Biochemist: This site mixes exposed hydrophobic side chains with charged ones, so a binder has to cover the first kind without burying the second unpaired. What are we working with?

Structural biologist: The target is an anti-sigma factor antagonist from an unclassified Butyrivibrio, possibly just one domain, and the site is mostly helical. The binder is a nanobody, numbered sequentially along its chain. All structures and effects on binding here are computed, not measured.

Biochemist: The target sequence is: MDFSVNKTLDGKKLTAEVIGSLNTNTSPLLLKELENALENIDELVLDLKEMPYTSSAGVRAILLMLQTMEKHGTMKLVNVNDEVKELLDTIGFLELLTVE

The starting nanobody is: QVQLVESGGGSVQAGGSLRLSCAASGQTSSIVSMGWFRQAPGKEREGVAALNRRRGSTYYADSVKGRFTVSLDNAKNTVYLQMNSLKPEDTALYYCAALAALYNPYGRKVAIMYWGQGTQVTVSA

A model of the two together, with the target as the first chain:
């Protein structure tokens, strides 16, 4: 109900706006929404402006998408709030992908 | 390739303490962070605590803050979880996890997550 993903494809760049929090219920929905698109793009941008927080399940989902994109392209996170960015920094994601 | 072996689980009465250990072996220089997850019967696996190996910063789930402490012995490549003031709701299978960064043949960083087999913690009322 409160969770959605808005996708915009521009050439080989996919921007996915995540609206709502990532948790054990919504993380599979995000992965399912993007699973077929990731194979055919060069750049994935996750826009997290409307993602107020994430659980460990959400972090794992982001990791899985990164691992997929590492095979053939790049991935970055944009508009990440301070609380989420601190969590990502502690677990080591800032060493692995661009967070803006 | 990293192998993780947990130990230190067991049964304890509420209010008690346990210390979990997780020894890493193999390509341990690739490890960026280590941490602990837990899974209670009928519940999803949840993150409990994590430690960034380079910066020493730590993360704790709200449900364990002030009671659990994660630490690292770099000489032994071993991460610990000191669990104090244990409650029945802490009963779960506890997993060690390590996030590693490796360079592929093209020089790009890739991320790999390693898991241990789990160690059971049971807290009786």

What does the mutation Y59F do in the binder's CDR2?

Structural biologist: Predicted binding is essentially unchanged. Either ring rests against the target's L87, so the hydroxyl seems dispensable. The working design keeps Y59.

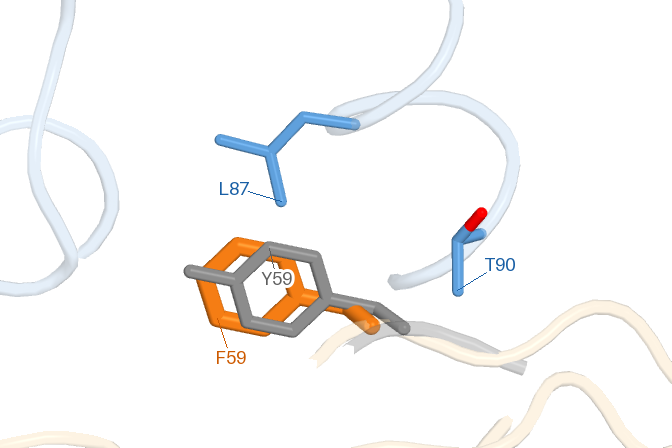
Y59F beside target L87 and T90, with the old side chain gray, the new one orange and target residues blue. Throughout, dashed lines are the polar contacts of just the one model drawn; the text follows the consensus of the predictions, so the two can differ.

Biochemist: And S33D, in CDR1?

Structural biologist: It is strongly disfavored by the calculation. S33 sits against target I91 and hydrogen-bonds to its backbone, while the variant has no reliable pose. A carboxylate is probably hard to bury there.

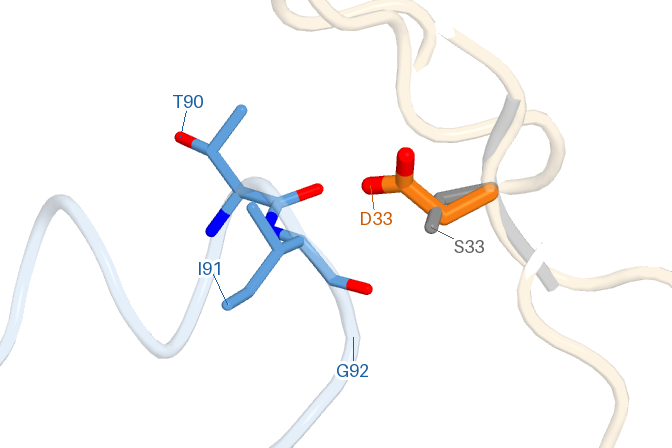
S33D laid onto the earlier pose, near target T90, I91 and G92.

Biochemist: What about N52R+L99R, in CDR2 and CDR3?

Structural biologist: Computed binding drops sharply, and the complex cannot be modelled with confidence. N52 hydrogen-bonds to the backbone of target D89 and T90, and L99 meets target L63, I91, F93 and L96. A long, charged arginine could upset either spot, and this step cannot separate them.

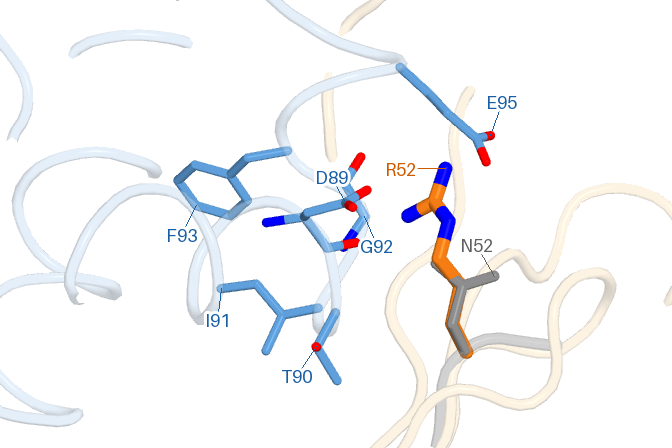
N52R laid onto the earlier pose, near target D89, T90 and I91.

Biochemist: How does R108G+A111R fare in CDR3?

Structural biologist: Predicted binding is much weaker, with no trustworthy pose. R108 hydrogen-bonds to the backbone of target G73. A111 touches target L96 and uses its own backbone to bond with Q67 and E70. Losing the first side chain or enlarging the second might be responsible.

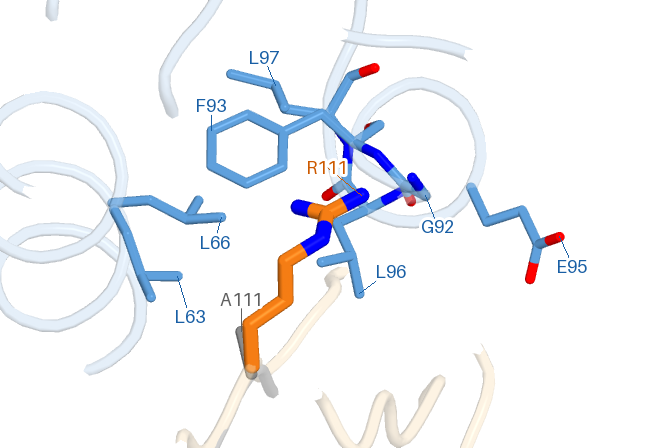
A111R laid onto the earlier pose, near target L63, L66 and L96.

Biochemist: And L99S alone?

Structural biologist: It is predicted to impair binding severely, leaving the pose uncertain. Serine is presumably too small and polar to replace leucine in the target's hydrophobic patch around L63 and F93.

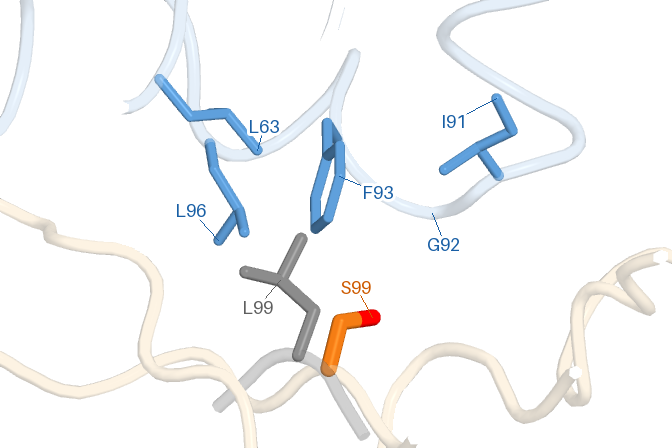
L99S with target L63, I91, F93 and L96.

Biochemist: What comes of L51I, in CDR2?

Structural biologist: Computed binding goes up, and I51 enters the working design. Both isomers only graze target T90, so the contacts don't explain the gain.

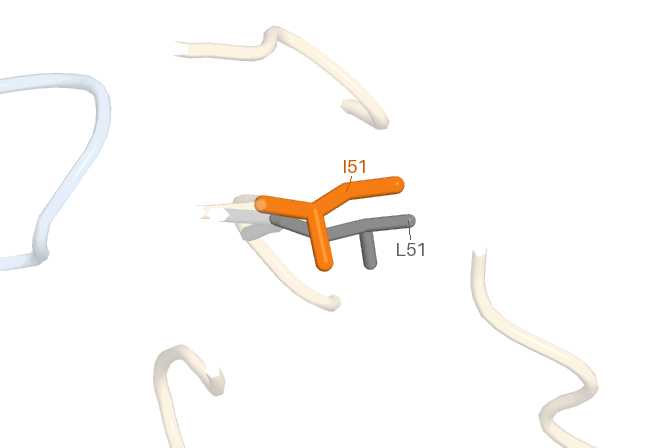
L51I, with no target residue close enough to be drawn.

Biochemist: And R55T, in the same loop?

Structural biologist: Predicted binding is weaker. R55 lies against target D89 and forms a salt bridge with it, whereas threonine makes no lasting contact. Binder S57 trades its hydrogen bond to target T90 for simple packing, N52 stops packing there, and Y59 picks up target I91. The lost charge pair is the likely cost.

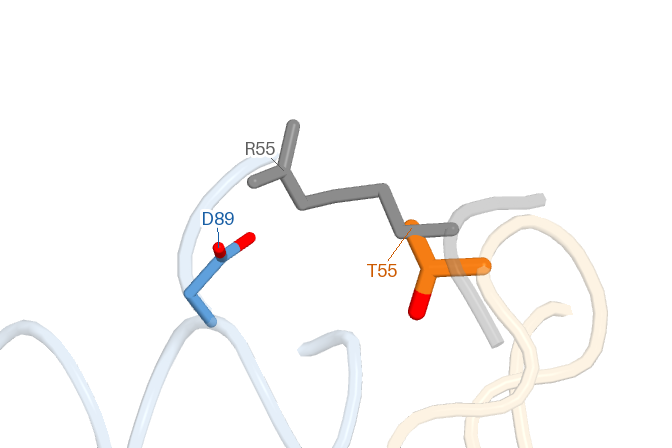
R55T beside target D89.

Biochemist: What about R55S?

Structural biologist: Computed binding falls steeply. The bridge to D89 goes again, and binder V32, F37 and N52 lose their packing against target E95, R60 and T90, respectively. The arginine may help seat the wider interface.

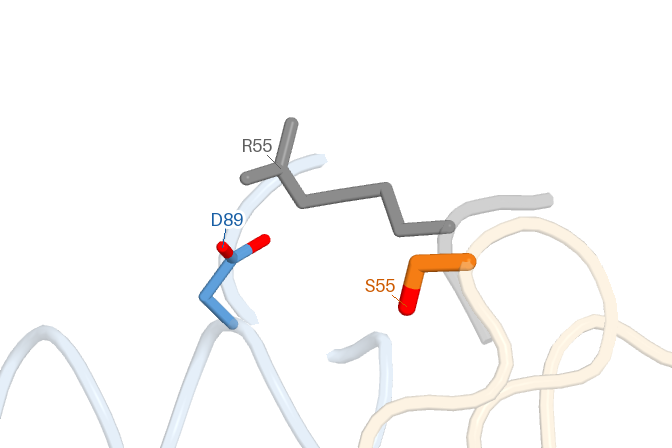
R55S beside target D89.

Biochemist: And I51L+R55S, which restores the original leucine?

Structural biologist: The calculation strongly disfavors it. Neither position holds a contact with the target. Binder Y59 gains target I91, but S33 stops packing on it, and N52 and S57 loosen their hold on T90. R55S alone already incurs a large loss, so the leucine's share is unclear.

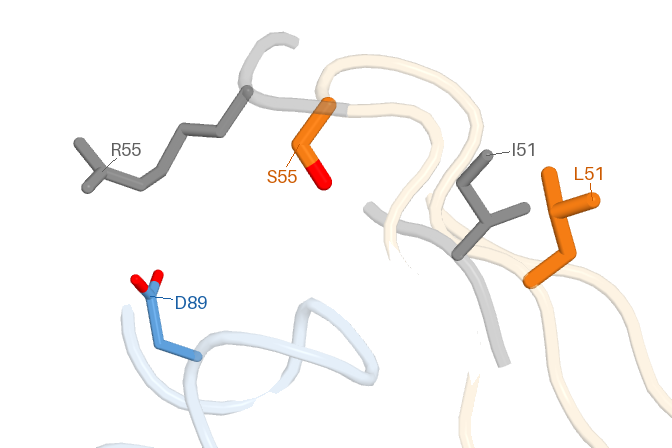
I51L+R55S, with target D89.

Biochemist: What happens with R55S+M113E, which also changes CDR3?

Structural biologist: Predicted binding is far weaker. E113 keeps methionine's contact with target L63 and adds a salt bridge to R60. But the D89 bridge is gone, as are the hydrogen bonds from binder S57 and R108 and the packing of A111 on target L96. The new pair does not rescue R55S, and its own value is unknown. The working design retains R55 and M113.

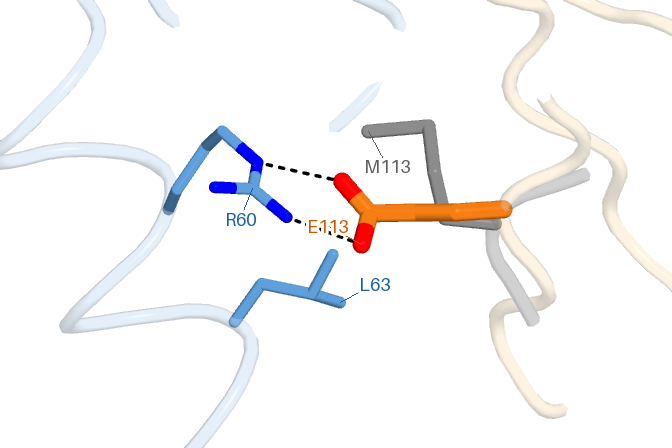
M113E beside target R60 and L63.

Biochemist: And L99E?

Structural biologist: Computed binding goes down heavily, and no dependable pose emerges. Glutamate would put a charge where leucine meets target L63, F93 and L96. Together with the serine result, that suggests a need for nonpolar bulk.

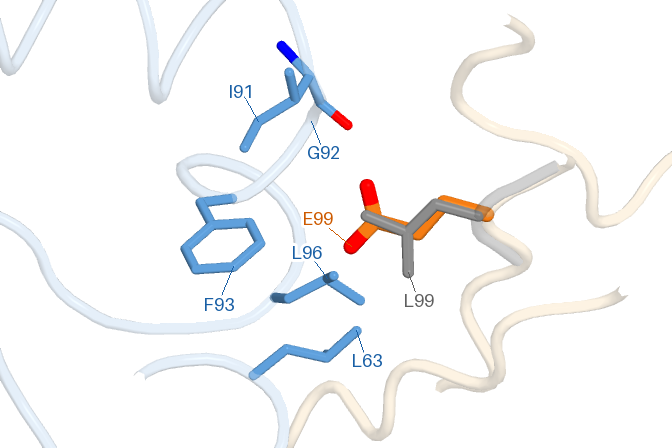
L99E laid onto the earlier pose, near target L63, F93 and L96.

Biochemist: How about V32K, in CDR1?

Structural biologist: It is predicted to impair binding. Like valine, lysine leans on target E95, but it forms no salt bridge, so its charge may go uncompensated. Binder A101 gains target L96, while S57 loses its hydrogen bond to T90. V32 stays.

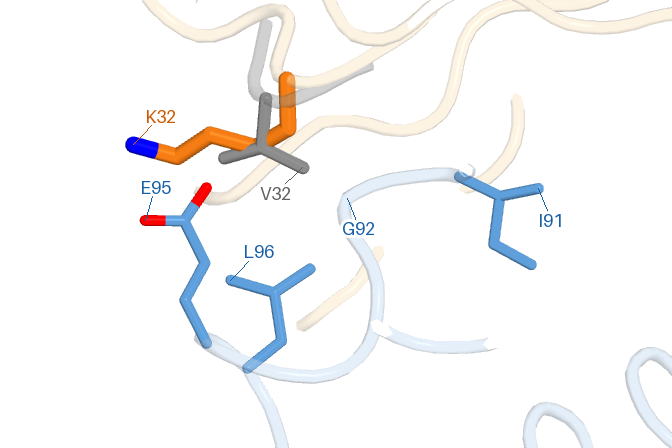
V32K near target G92, E95 and L96.

Biochemist: And V32L+L102V, in CDR1 and CDR3?

Structural biologist: Predicted binding is stronger, and both mutations join the working design. L32 keeps target E95 and also reaches G92 and L96, though binder R108 loses its bond to the G73 backbone. Position 102 has no persistent target contact before or after. Fuller packing at 32 is a plausible reason, but neither mutation is tested alone.

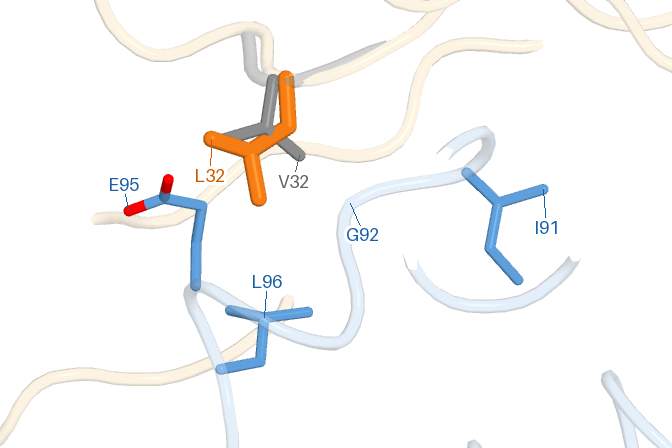
V32L near target G92, E95 and L96.

Biochemist: What does L32F do?

Structural biologist: It is heavily disfavored by the calculation, with no convincing pose. The rigid ring may be too large for the space leucine occupies against target G92, E95 and L96.

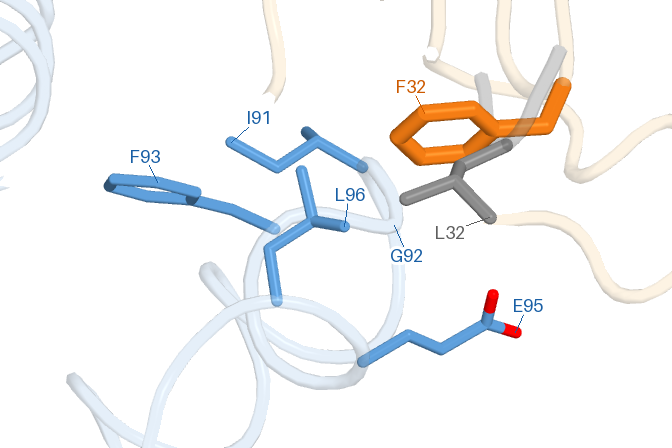
L32F near target G92, F93, E95 and L96.

Biochemist: And S33D+V110K, in CDR1 and CDR3?

Structural biologist: Computed binding plunges, and the pose is again unreliable. The mutations replace the serine bonded to target I91 and the valine resting on target E70. Lysine might in principle pair with E70, but S33D alone was already very costly, so we learn little about it.

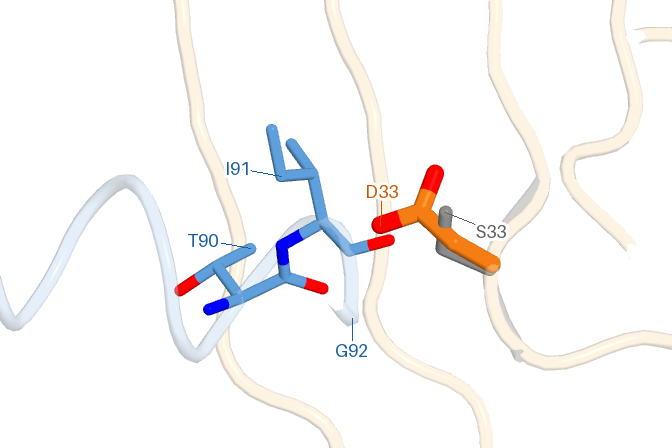
S33D laid onto the earlier pose, near target T90, I91 and G92.

Biochemist: What about L32G?

Structural biologist: Predicted binding is much weaker. Glycine gives up leucine's contacts, and the losses spread: binder S57 no longer bonds to target T90, K109 releases the E95 backbone, and A111 leaves L96. The leucine may steady neighboring loops as well as fill space.

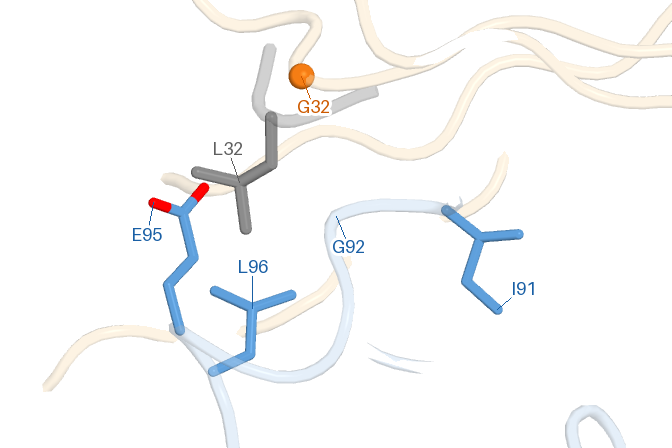
L32G near target G92, E95 and L96.

Biochemist: And L32Q?

Structural biologist: It is predicted to impair binding greatly. Glutamine is near leucine in size but only brushes target G92, E95 and L96. Binder A101 gains L96, yet the S57 and K109 hydrogen bonds and N52's packing on T90 disappear. A polar amide apparently suits this spot poorly, and L32 stays.

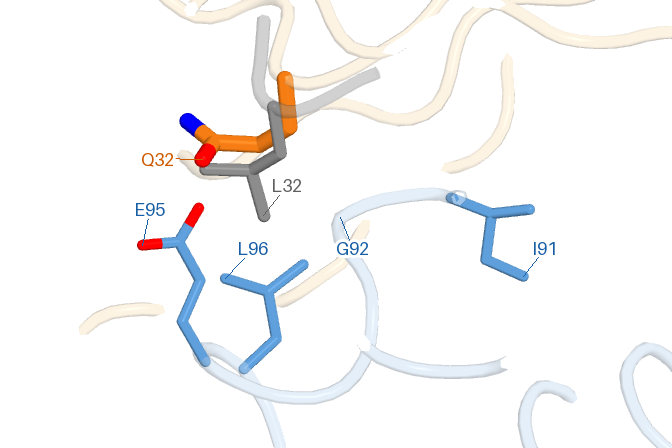
L32Q near target G92, E95 and L96.

Biochemist: Which design comes out best overall?

Structural biologist: The one carrying V32L+L51I+L102V. Its predicted binding is far stronger than the starting design's, and its interface is modelled with confidence.

Its sequence is: QVQLVESGGGSVQAGGSLRLSCAASGQTSSILSMGWFRQAPGKEREGVAAINRRRGSTYYADSVKGRFTVSLDNAKNTVYLQMNSLKPEDTALYYCAALAAVYNPYGRKVAIMYWGQGTQVTVSA

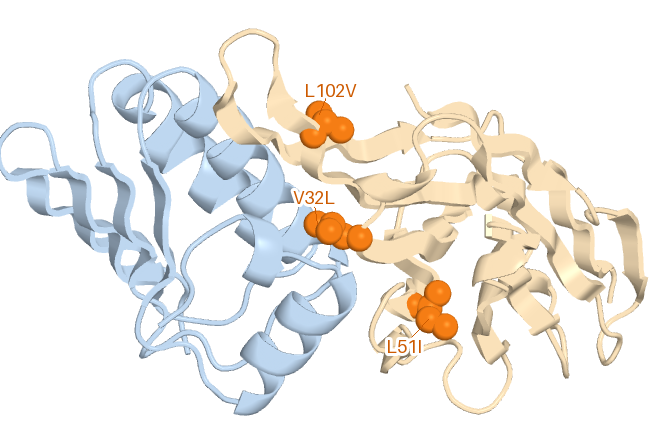
The whole final complex, with the target pale blue, the binder pale orange and the side chains that differ from the start as orange spheres.

Biochemist: So what does this target want from a binder?

Structural biologist: The predictions favor medium-sized aliphatic side chains on its hydrophobic surface: binder L99 against target L63, F93 and L96, and L32 against G92, E95 and L96. Beside them, they favor a small, neutral hydrogen bonder at 33 for the I91 backbone and arginine at 55 for D89. Isoleucine is preferred at 51 for unclear reasons, and tyrosine or phenylalanine serves at 59.

The modelled interface also uses binder N52 and S57 around target T90, R54 and K109 at E95, the A111 backbone at Q67 and E70, and framework F37 and W115 on R60, though none is tested alone.

The calculation argues against serine or glutamate at 99, aspartate at 33, short polar residues at 55, and a side chain at 32 that is missing, aromatic, polar or charged. A nearby opposite charge on the target is not enough to make a charged mutation favorable.